The target is a DUF1499 domain-containing protein from an unclassified Endozoicomonas. The site of interest is built mostly from loops, with contributions from strands and a helix.

Target sequence: MSCPDTPNCVSSQATGDQYIAPLVAPESTSKSNTPEIKQTLIDILSRWPRTEVTSNKNNIITAVISSRWMGFKDDLVLVVNNDESVDVRSSSRTGHYDFGVNRERVEELRGDLTR

Starting minibinder, 66 residues: EKELIKEVASLISFVVSVLNNGPTKKSLKEIFKRMNRIYKKAKKASKKLRKKTLQILKLIFQLMFQ

In silico complex, binder last:
């Protein structure tokens, strides 16, 4: 899961300015199996406005987030690893600058997951 | 640097006017255009001014475009 060379993408597998830390299961669920954290992530995303989970096959979750007025679409990809860390990419389909929205989205998900 | 501050102030005033009158596709496109221009200029500004400018742009983007 790499990013194109644009500032509107963050990834846990990118370097430099595009890097963002992977998500980690909270300690209360750290001994749970992978399906439990996957379902938690899906439940969280299902509550987000204008967000559609587009795939949840295997250990990979994909979602599309749509903007309110302009019809922008962002893609979110989550890969749940065997150690229950979650690799993540959040990226915009159009435009060049995202003004930090993709990074903020991942941080909001991190907060929701560790609550 | 004085020019960037003036452009940011002008953008904020325009955003307030758009909110008072109701956003339209045309006014949102103009806001976005001004935001991109300011962003490019902010990269050349001092670290402190750049940081504050980018914070303002993010808030406007979240308010108007998310």
């Amino acid at each position: 899961m790499s990013c194109p060379d644009t500032p509107n993408c963050v990834s846990s597998q990118a370097t430099g300015d595009q890097y963002i830390a992977p998500l980690v299961a909270p300690e209360s669920t750290s001994k749970s199996n992978t399906p439990e954290i996957k379902q938690t992530l899906i439940d969280i995303l299902s509550r987000w406005p204008r967000t559609e989970v587009t795939s949840n096959k295997n250990n990979i979750i994909t979602a599309v987030i749509s903007s309110r007025w302009m019809g922008f679409k962002d893609d979110l990809v989550l890969v749940v690893n065997n150690d229950e860390s979650v690799d993540v990419r959040s990226s915009s389909r159009t435009g060049h600058y995202d003004f930090g929205v993709n990074r903020e989205r991942v941080e909001e998900l991190r907060g929701d997951l560790t609550r | 640097e004085k020019e960037l501050i003036k452009e940011v102030a002008s953008l904020i005033s325009f955003v307030v006017s758009v909110l008072n009158n109701g956003p339209t596709k045309k006014s949102l496109k103009e806001i976005f255009k001004r935001m991109n221009r300011i962003y490019k200029k902010a990269k050349k500004a001092s670290k402190k001014l750049r940081k504050k400018t980018l914070q303002i742009l993010k808030l406007i983007f979240q308010l108007m475009f998310q």

On the target, the loops supply Arg50, Ser67, Arg68, Trp69, Met70, Phe72, Tyr97, Asp98, Phe99 and Gly100. Ile65, Ser66 and Asp74 lie in strands, while Val101, Glu104 and Arg105 are helical. All structures and binding effects described here are computed, not measured.

Each variant changes the binder and is compared with the reference, the best design so far. At first that is the starting design, which cannot be placed reliably on the target.

## Variant 1: positions 29, 61 and 64

The changes are Lys29 to Ala in helix 2, and Phe61 to Val and Met64 to His in helix 3. None of the old residues has assignable contacts. The variant ranks worse and also lacks a reliable placement. Losing hydrophobic surface from helix 3 may contribute.

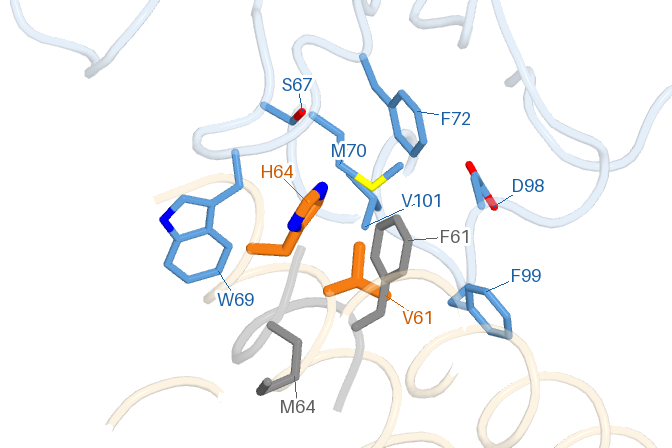
Met64 to His and Phe61 to Val, with old side chains gray, new ones orange and target residues, including Trp69, Phe72 and Phe99, blue. Here and below, any dashes link polar atoms that lie close in one sampled model; the text goes by what most predictions agree on, which may be fewer bonds.

## Variant 2: positions 28 and 61

Leu28 to Gln in helix 2 comes with Phe61 to Tyr in helix 3, both at positions without known partners. Computed binding is about the same, so the reference stays. Yet a definite pose appears, with Gln28 against target Met70 and Tyr61 against target Asp98, Phe99 and Val101. A better-defined pose need not rank higher.

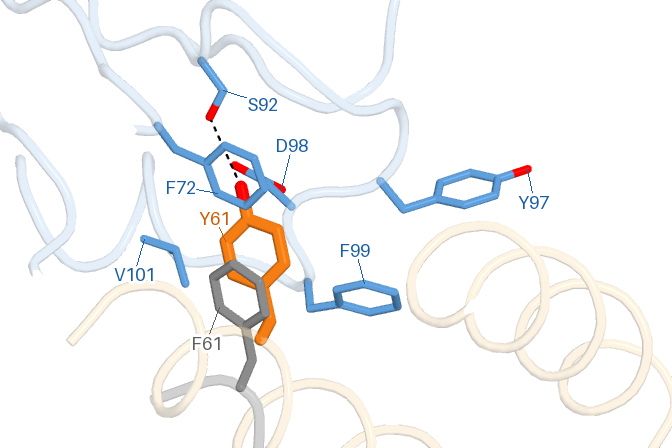
Phe61 to Tyr, with target Asp98, Phe99 and Val101.

## Variant 3: positions 28, 35 and 57

Helix 2 takes Leu28 to Glu and Met35 to Val, and helix 3 takes Leu57 to Trp, replacing hydrophobic residues whose contacts are undefined. The result is a predicted loss. With the placement still uncertain, the added charge cannot be separated from the altered side-chain sizes.

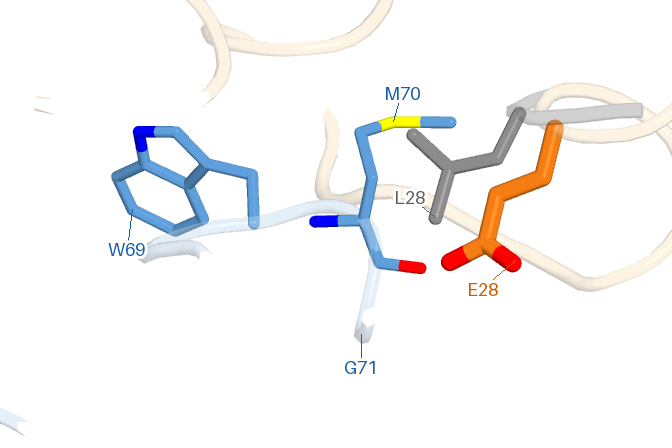
Leu28 to Glu, with the old binder laid onto the new pose beside target Trp69 and Met70.

## Variant 4: position 39

Tyr39 to Phe removes a hydroxyl from helix 2, where the tyrosine has no established partner. The ranking hardly moves, and no dependable pose emerges. The hydroxyl seems to matter little in this background.

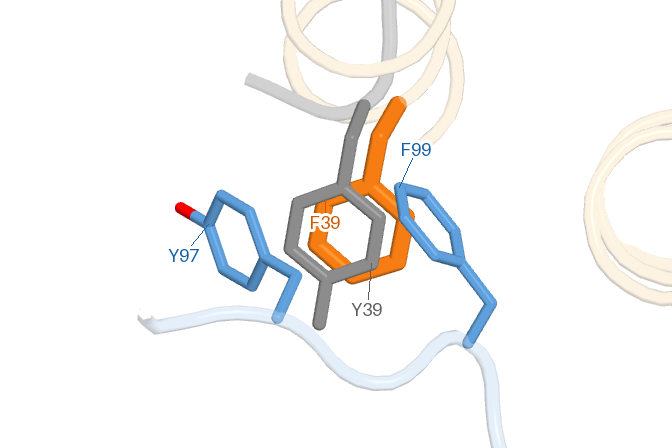
Tyr39 to Phe, with target Tyr97 and Phe99.

## Variant 5: positions 32, 36 and 57

Phe32 to Tyr and Asn36 to Asp in helix 2 join Leu57 to Met in helix 3, again with no old contacts to go on. Predicted binding is essentially unchanged, and the pose remains unresolved. Each change roughly preserves size, which may be why the set is tolerated.

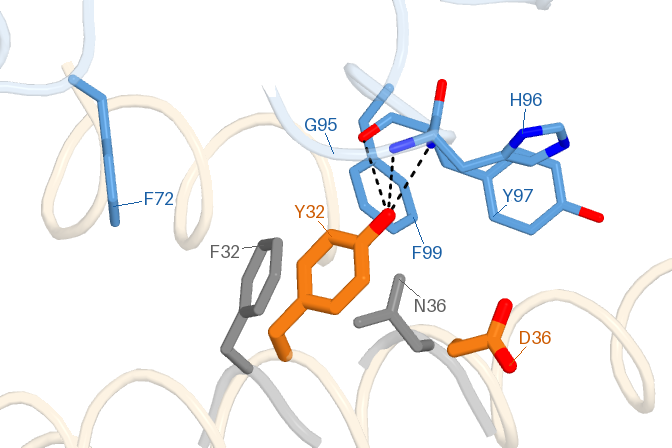
Phe32 to Tyr and Asn36 to Asp, with target Phe72, Tyr97 and Phe99.

## Variant 6: positions 35, 39 and 40

Met35 to Glu, Tyr39 to Leu and Lys40 to Glu all fall in helix 2, whose contacts are unknown. Computed binding goes down. The helix becomes markedly more acidic, but there is no trustworthy pose to show whether that is the cause.

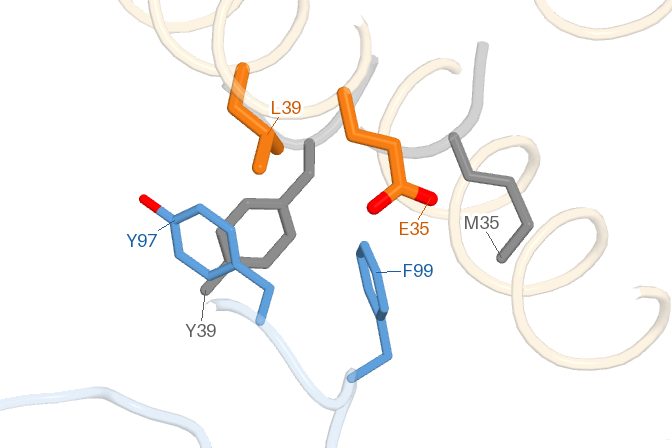
Tyr39 to Leu and Met35 to Glu, with target Tyr97 and Phe99.

## Variant 7: position 64

Met64 to Leu replaces a flexible helix 3 side chain, of unknown contacts, with a branched one. The variant ranks level with the reference and is not kept. Its placement stays uncertain, and the two similarly sized hydrophobic residues appear interchangeable here.

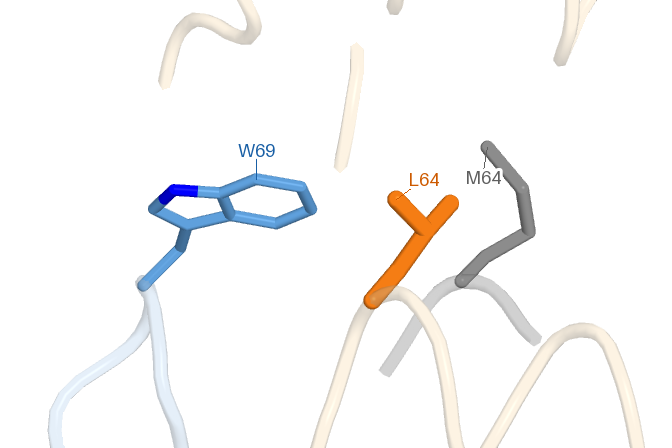
Met64 to Leu, with target Trp69.

## Variant 8: positions 32, 36 and 61

Phe32 to Leu and Asn36 to Gly in helix 2 accompany Phe61 to Ile in helix 3. The old residues have no defined partners. This variant is predicted to bind worse, with no clear pose. Losing two aromatic rings could be responsible, as could glycine's tendency to loosen a helix.

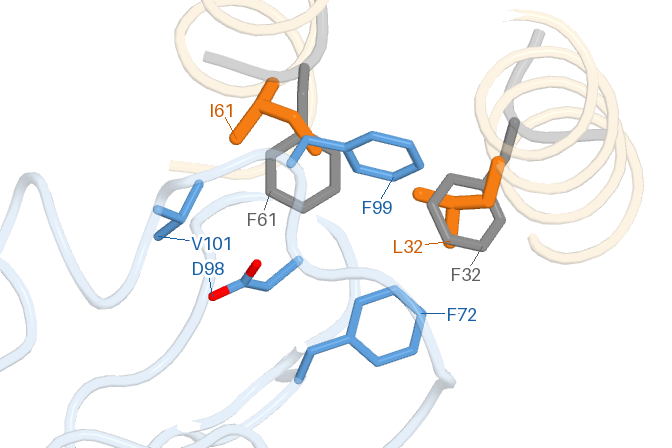
Phe61 to Ile and Phe32 to Leu, with target Phe72, Phe99 and Val101.

## Variant 9: positions 64 and 66

Met64 to Gln and Gln66 to Gly alter the end of helix 3 and the terminal residue, neither with known contacts. There is no appreciable predicted gain or loss, and the reference stands.

The binder does settle into a pose. Gln64 rests against target Ser67, Trp69 and Met70, makes a main-chain hydrogen bond with the backbone of target Arg68, and also bonds to the backbone of Met70. The Gly66 backbone hydrogen-bonds to target Arg50 and Arg68. These contacts do not explain the flat ranking.

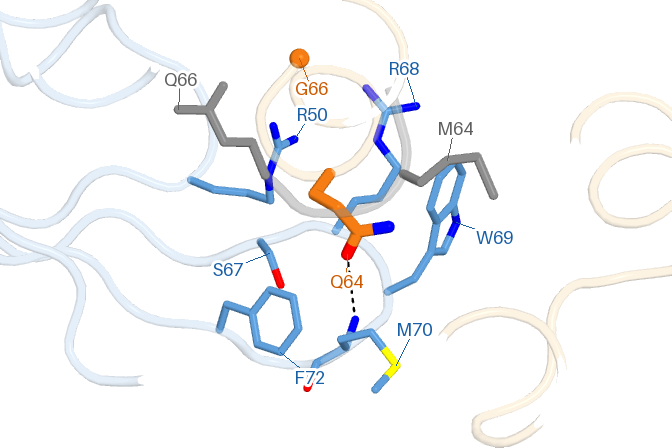
Gln66 to Gly and Met64 to Gln, with the old binder laid onto the new pose beside target Arg50, Arg68, Trp69 and Met70.

## Variant 10: positions 32, 65 and 66

The changes are Phe32 to Arg in helix 2, Phe65 to Met in helix 3 and Gln66 to Glu at the terminus, all without assignable contacts in the reference. The variant ranks worse and cannot be placed reliably. It gives up two rings and adds two charges, any of which might be costly.

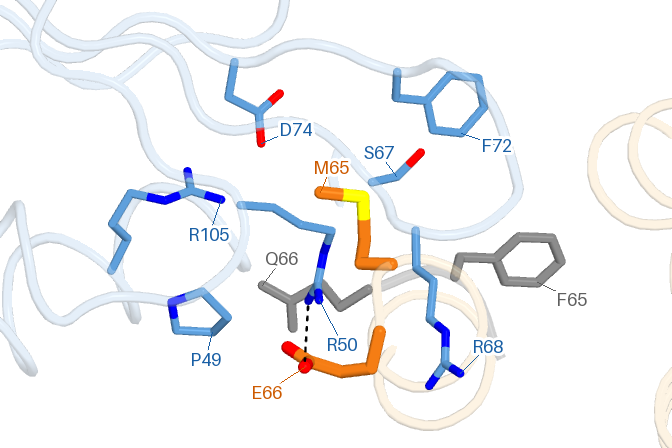
Phe65 to Met and Gln66 to Glu, with target Arg50, Arg68, Phe72 and Asp74.

## Variant 11: position 66

Gln66 to Tyr changes only the terminal residue, which has no defined partner. Computed binding goes up, and this variant becomes the reference.

The pose is now well defined. Tyr66 lies against target Ser67 and Val101, its side chain hydrogen-bonds to target Asp74, and its backbone bonds to target Arg50. Tyrosine probably suits this spot because it offers a rigid ring for packing with a hydrogen-bond donor at its tip.

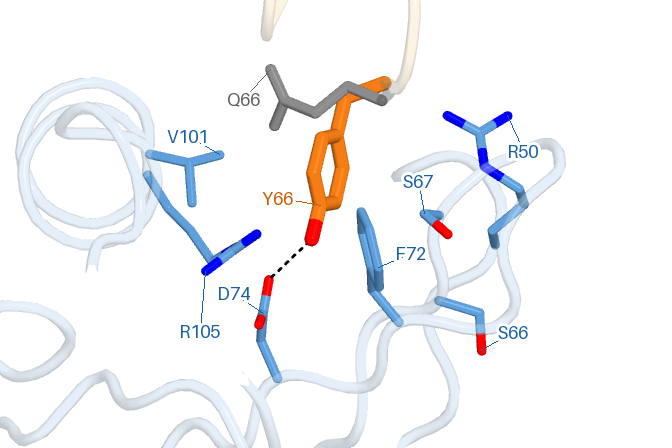
Gln66 to Tyr, with target Arg50, Ser67, Asp74 and Val101.

## Variant 12: positions 32, 52 and 66

This variant combines Phe32 to His, Lys52 to Leu and Tyr66 to Gln. In the reference, Phe32 meets target Phe72 and Phe99, Lys52 in helix 3 has no persistent contact, and Tyr66 bonds to target Arg50 and Asp74. The modelled interface deteriorates, and the pose becomes uncertain. Undoing the tyrosine could suffice, though a more polar ring at 32 may add to the loss.

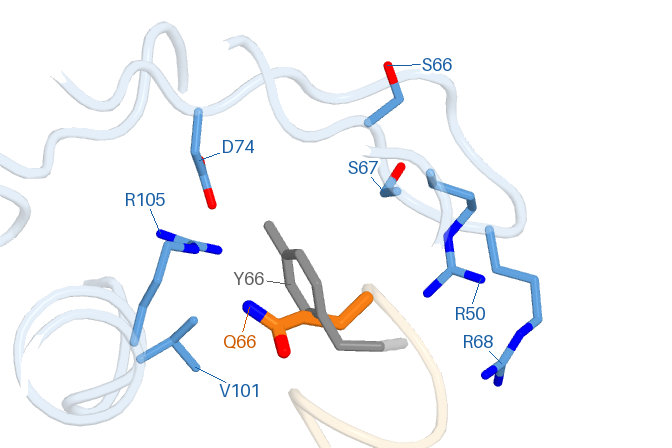
Tyr66 to Gln, with target Arg50, Ser67, Asp74 and Val101.

## Variant 13: positions 36, 61 and 66

Here the changes are Asn36 to Asp, Phe61 to Met and Tyr66 to Phe. Asn36 only grazes target Phe99, Phe61 sits against target Phe72, Asp98, Phe99 and Val101, and Tyr66 reaches target Asp74. The variant is predicted to bind worse and loses its clear placement. Phenylalanine lacks the hydroxyl for Asp74, but removing the ring at 61 is an equally plausible cause.

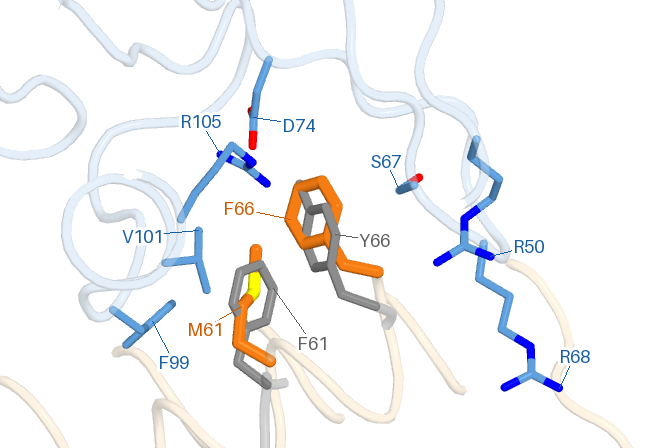
Tyr66 to Phe and Phe61 to Met, with target Asp74, Phe99 and Val101.

## Variant 14: positions 32 and 65

Phe32 to Pro is paired with Phe65 to Asn. Phe32 touches target Phe72 and Phe99, while Phe65 covers target Met70 and Phe72 and shares a backbone hydrogen bond with target Arg68. The predicted loss is large, and no reliable pose survives. Both changes strip a ring from target Phe72, and proline probably also distorts helix 2.

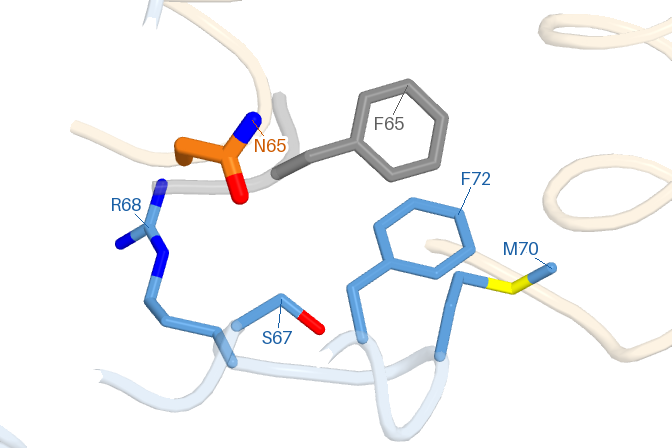
Phe65 to Asn, with the variant laid onto the earlier design's pose beside target Arg68, Met70 and Phe72.

## Variant 15: position 66

Tyr66 to Lys replaces the side chain that meets target Ser67, Val101 and Asp74. The variant ranks worse, and its placement is uncertain. Lysine could in principle pair with the aspartate, so the result suggests that a flexible, charged chain is no substitute for tyrosine's ring and hydroxyl. Nearby target Arg50 may also disfavor another positive charge.

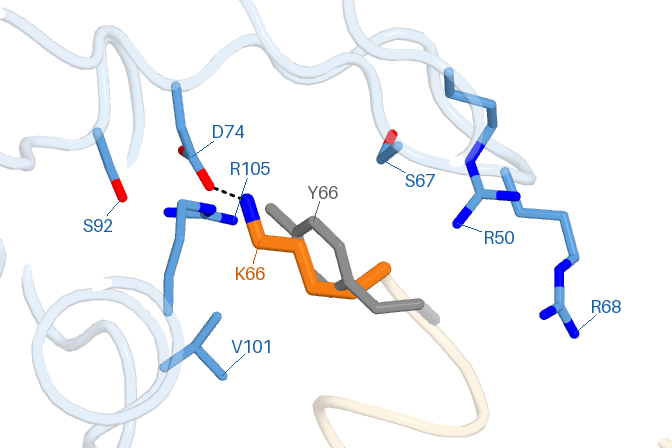
Tyr66 to Lys, with target Arg50, Asp74, Val101 and Arg105.

## Variant 16: positions 35, 57 and 61

Met35 to Tyr, Leu57 to Glu and Phe61 to His each replace a residue touching target Phe99, with Phe61 also reaching target Phe72, Asp98 and Val101. Computed binding falls sharply, leaving no dependable pose. Adding bulk, charge and polarity together probably spoils the hydrophobic enclosure of Phe99, though the blame cannot be divided.

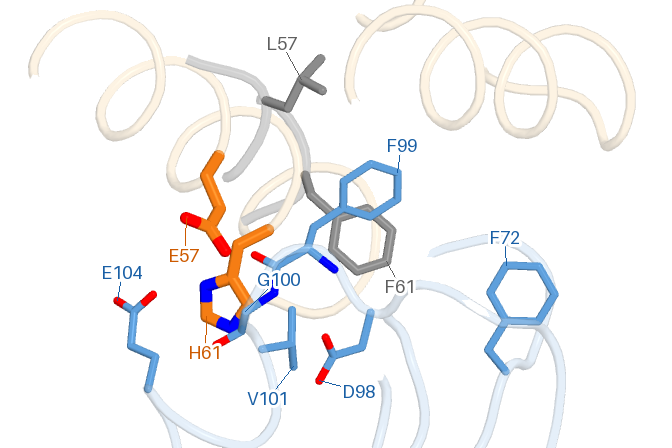
Phe61 to His and Leu57 to Glu, with target Phe72, Asp98, Phe99 and Val101.

## Variant 17: positions 39 and 58

Tyr39 to Met in helix 2 comes with Lys58 to Leu in helix 3. Tyr39 leans on target Tyr97, and Lys58 just brushes target Phe99 and Glu104. The modelled interface improves greatly, and both changes pass into the reference.

Met39 keeps the contact with target Tyr97 and adds Phe99. Leu58 fits against target Phe99, Gly100, Val101 and Glu104, and binder Lys43 now reaches Tyr97 too. The likely benefit is fuller nonpolar packing around Phe99, although neither change is tested alone.

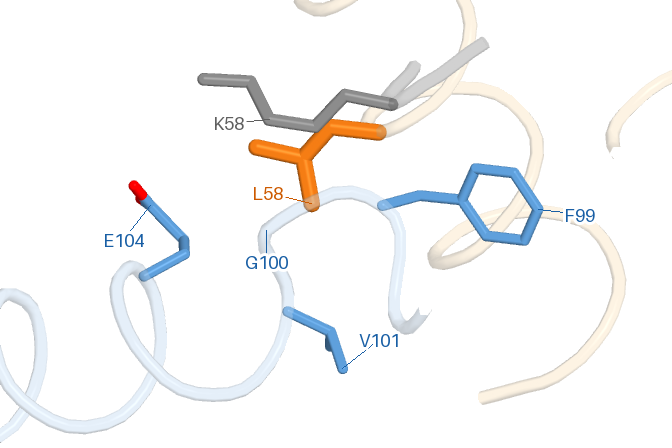
Lys58 to Leu, with target Phe99, Gly100, Val101 and Glu104.

## Variant 18: positions 1, 26 and 28

Glu1 to Asp at the N-terminus joins Lys26 to Glu and Leu28 to Met in helix 2. Only Leu28 has a steady partner, target Trp69. The variant ranks better and becomes the reference.

Met28 still lies against Trp69, while Asp1 and Glu26 make no lasting contact. Elsewhere, binder Pro23 gains target Trp69, Tyr66 adds packing against target Asp74, and Lys43 loses target Tyr97. A small shift in seating or the reduced positive charge might help, but the contacts do not single out a cause.

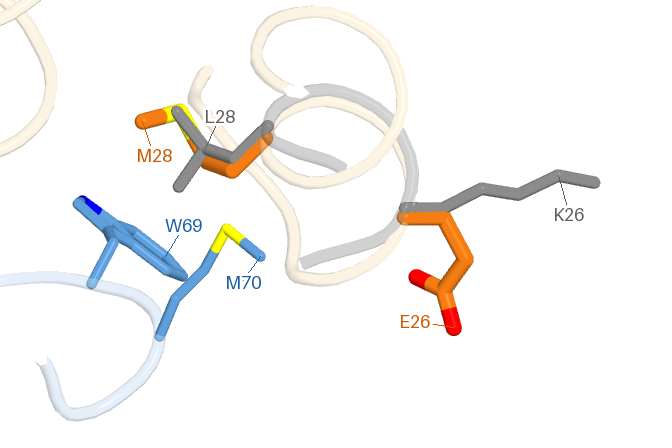
Leu28 to Met and Lys26 to Glu, with target Trp69 and Met70.

## Variant 19: positions 61 and 66

Phe61 to Asp is combined with Tyr66 to Gln. Phe61 contacts target Phe72, Asp98, Phe99 and Val101, and Tyr66 now spans target Ile65, Ser66, Ser67, Asp74 and Val101. The variant is predicted to bind far worse, with no clear pose. Besides losing the tyrosine, it would put a carboxylate on a largely hydrophobic patch beside target Asp98, probably at a cost in desolvation and repulsion.

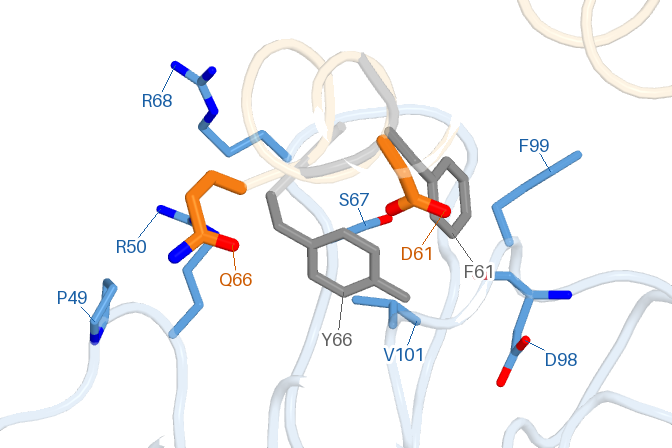
Phe61 to Asp and Tyr66 to Gln, with the variant laid onto the earlier design's pose beside target Arg50, Asp98, Phe99 and Val101.

## The resulting design

The best design overall is variant 18: DKELIKEVASLISFVVSVLNNGPTKESMKEIFKRMNRIMKKAKKASKKLRKKTLQILLLIFQLMFY

It carries Glu1 to Asp, Lys26 to Glu, Leu28 to Met, Tyr39 to Met, Lys58 to Leu and Gln66 to Tyr. It ranks far better than the start, and its interface is predicted with confidence.

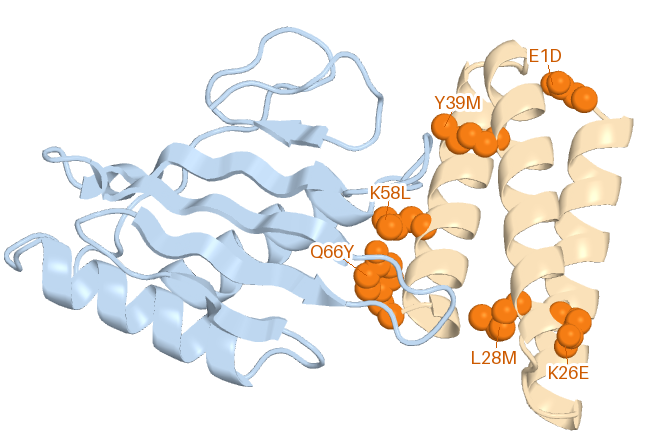
The whole final complex, with the target pale blue, the binder pale orange and side chains that differ from the start as orange spheres.

## What this target wants

The predictions favor a hydrophobic enclosure for target Phe99, built from binder Phe32, Met35 and Met39 in helix 2 and Leu57, Leu58 and Phe61 in helix 3. Aromatic rings at binder positions 32, 61 and 65 also cover target Phe72. At the edges, binder Pro23 and Met28 meet target Trp69, and binder Met39 and Lys40 meet target Tyr97.

At the binder's C-terminus they favor tyrosine at 66, the only change shown to give a predicted gain alone, with its ring against target Val101 and its hydroxyl bonding to target Asp74. The binder backbone adds hydrogen bonds from Leu63 and Phe65 to target Arg68, and from Tyr66 to target Arg50.

They disfavor glutamine or lysine at binder position 66. On the weaker evidence of combined changes, they also argue against charge at 32, 35, 57 or 61, proline or glycine within helix 2, and smaller or nonaromatic replacements for the rings at 32, 61 and 65.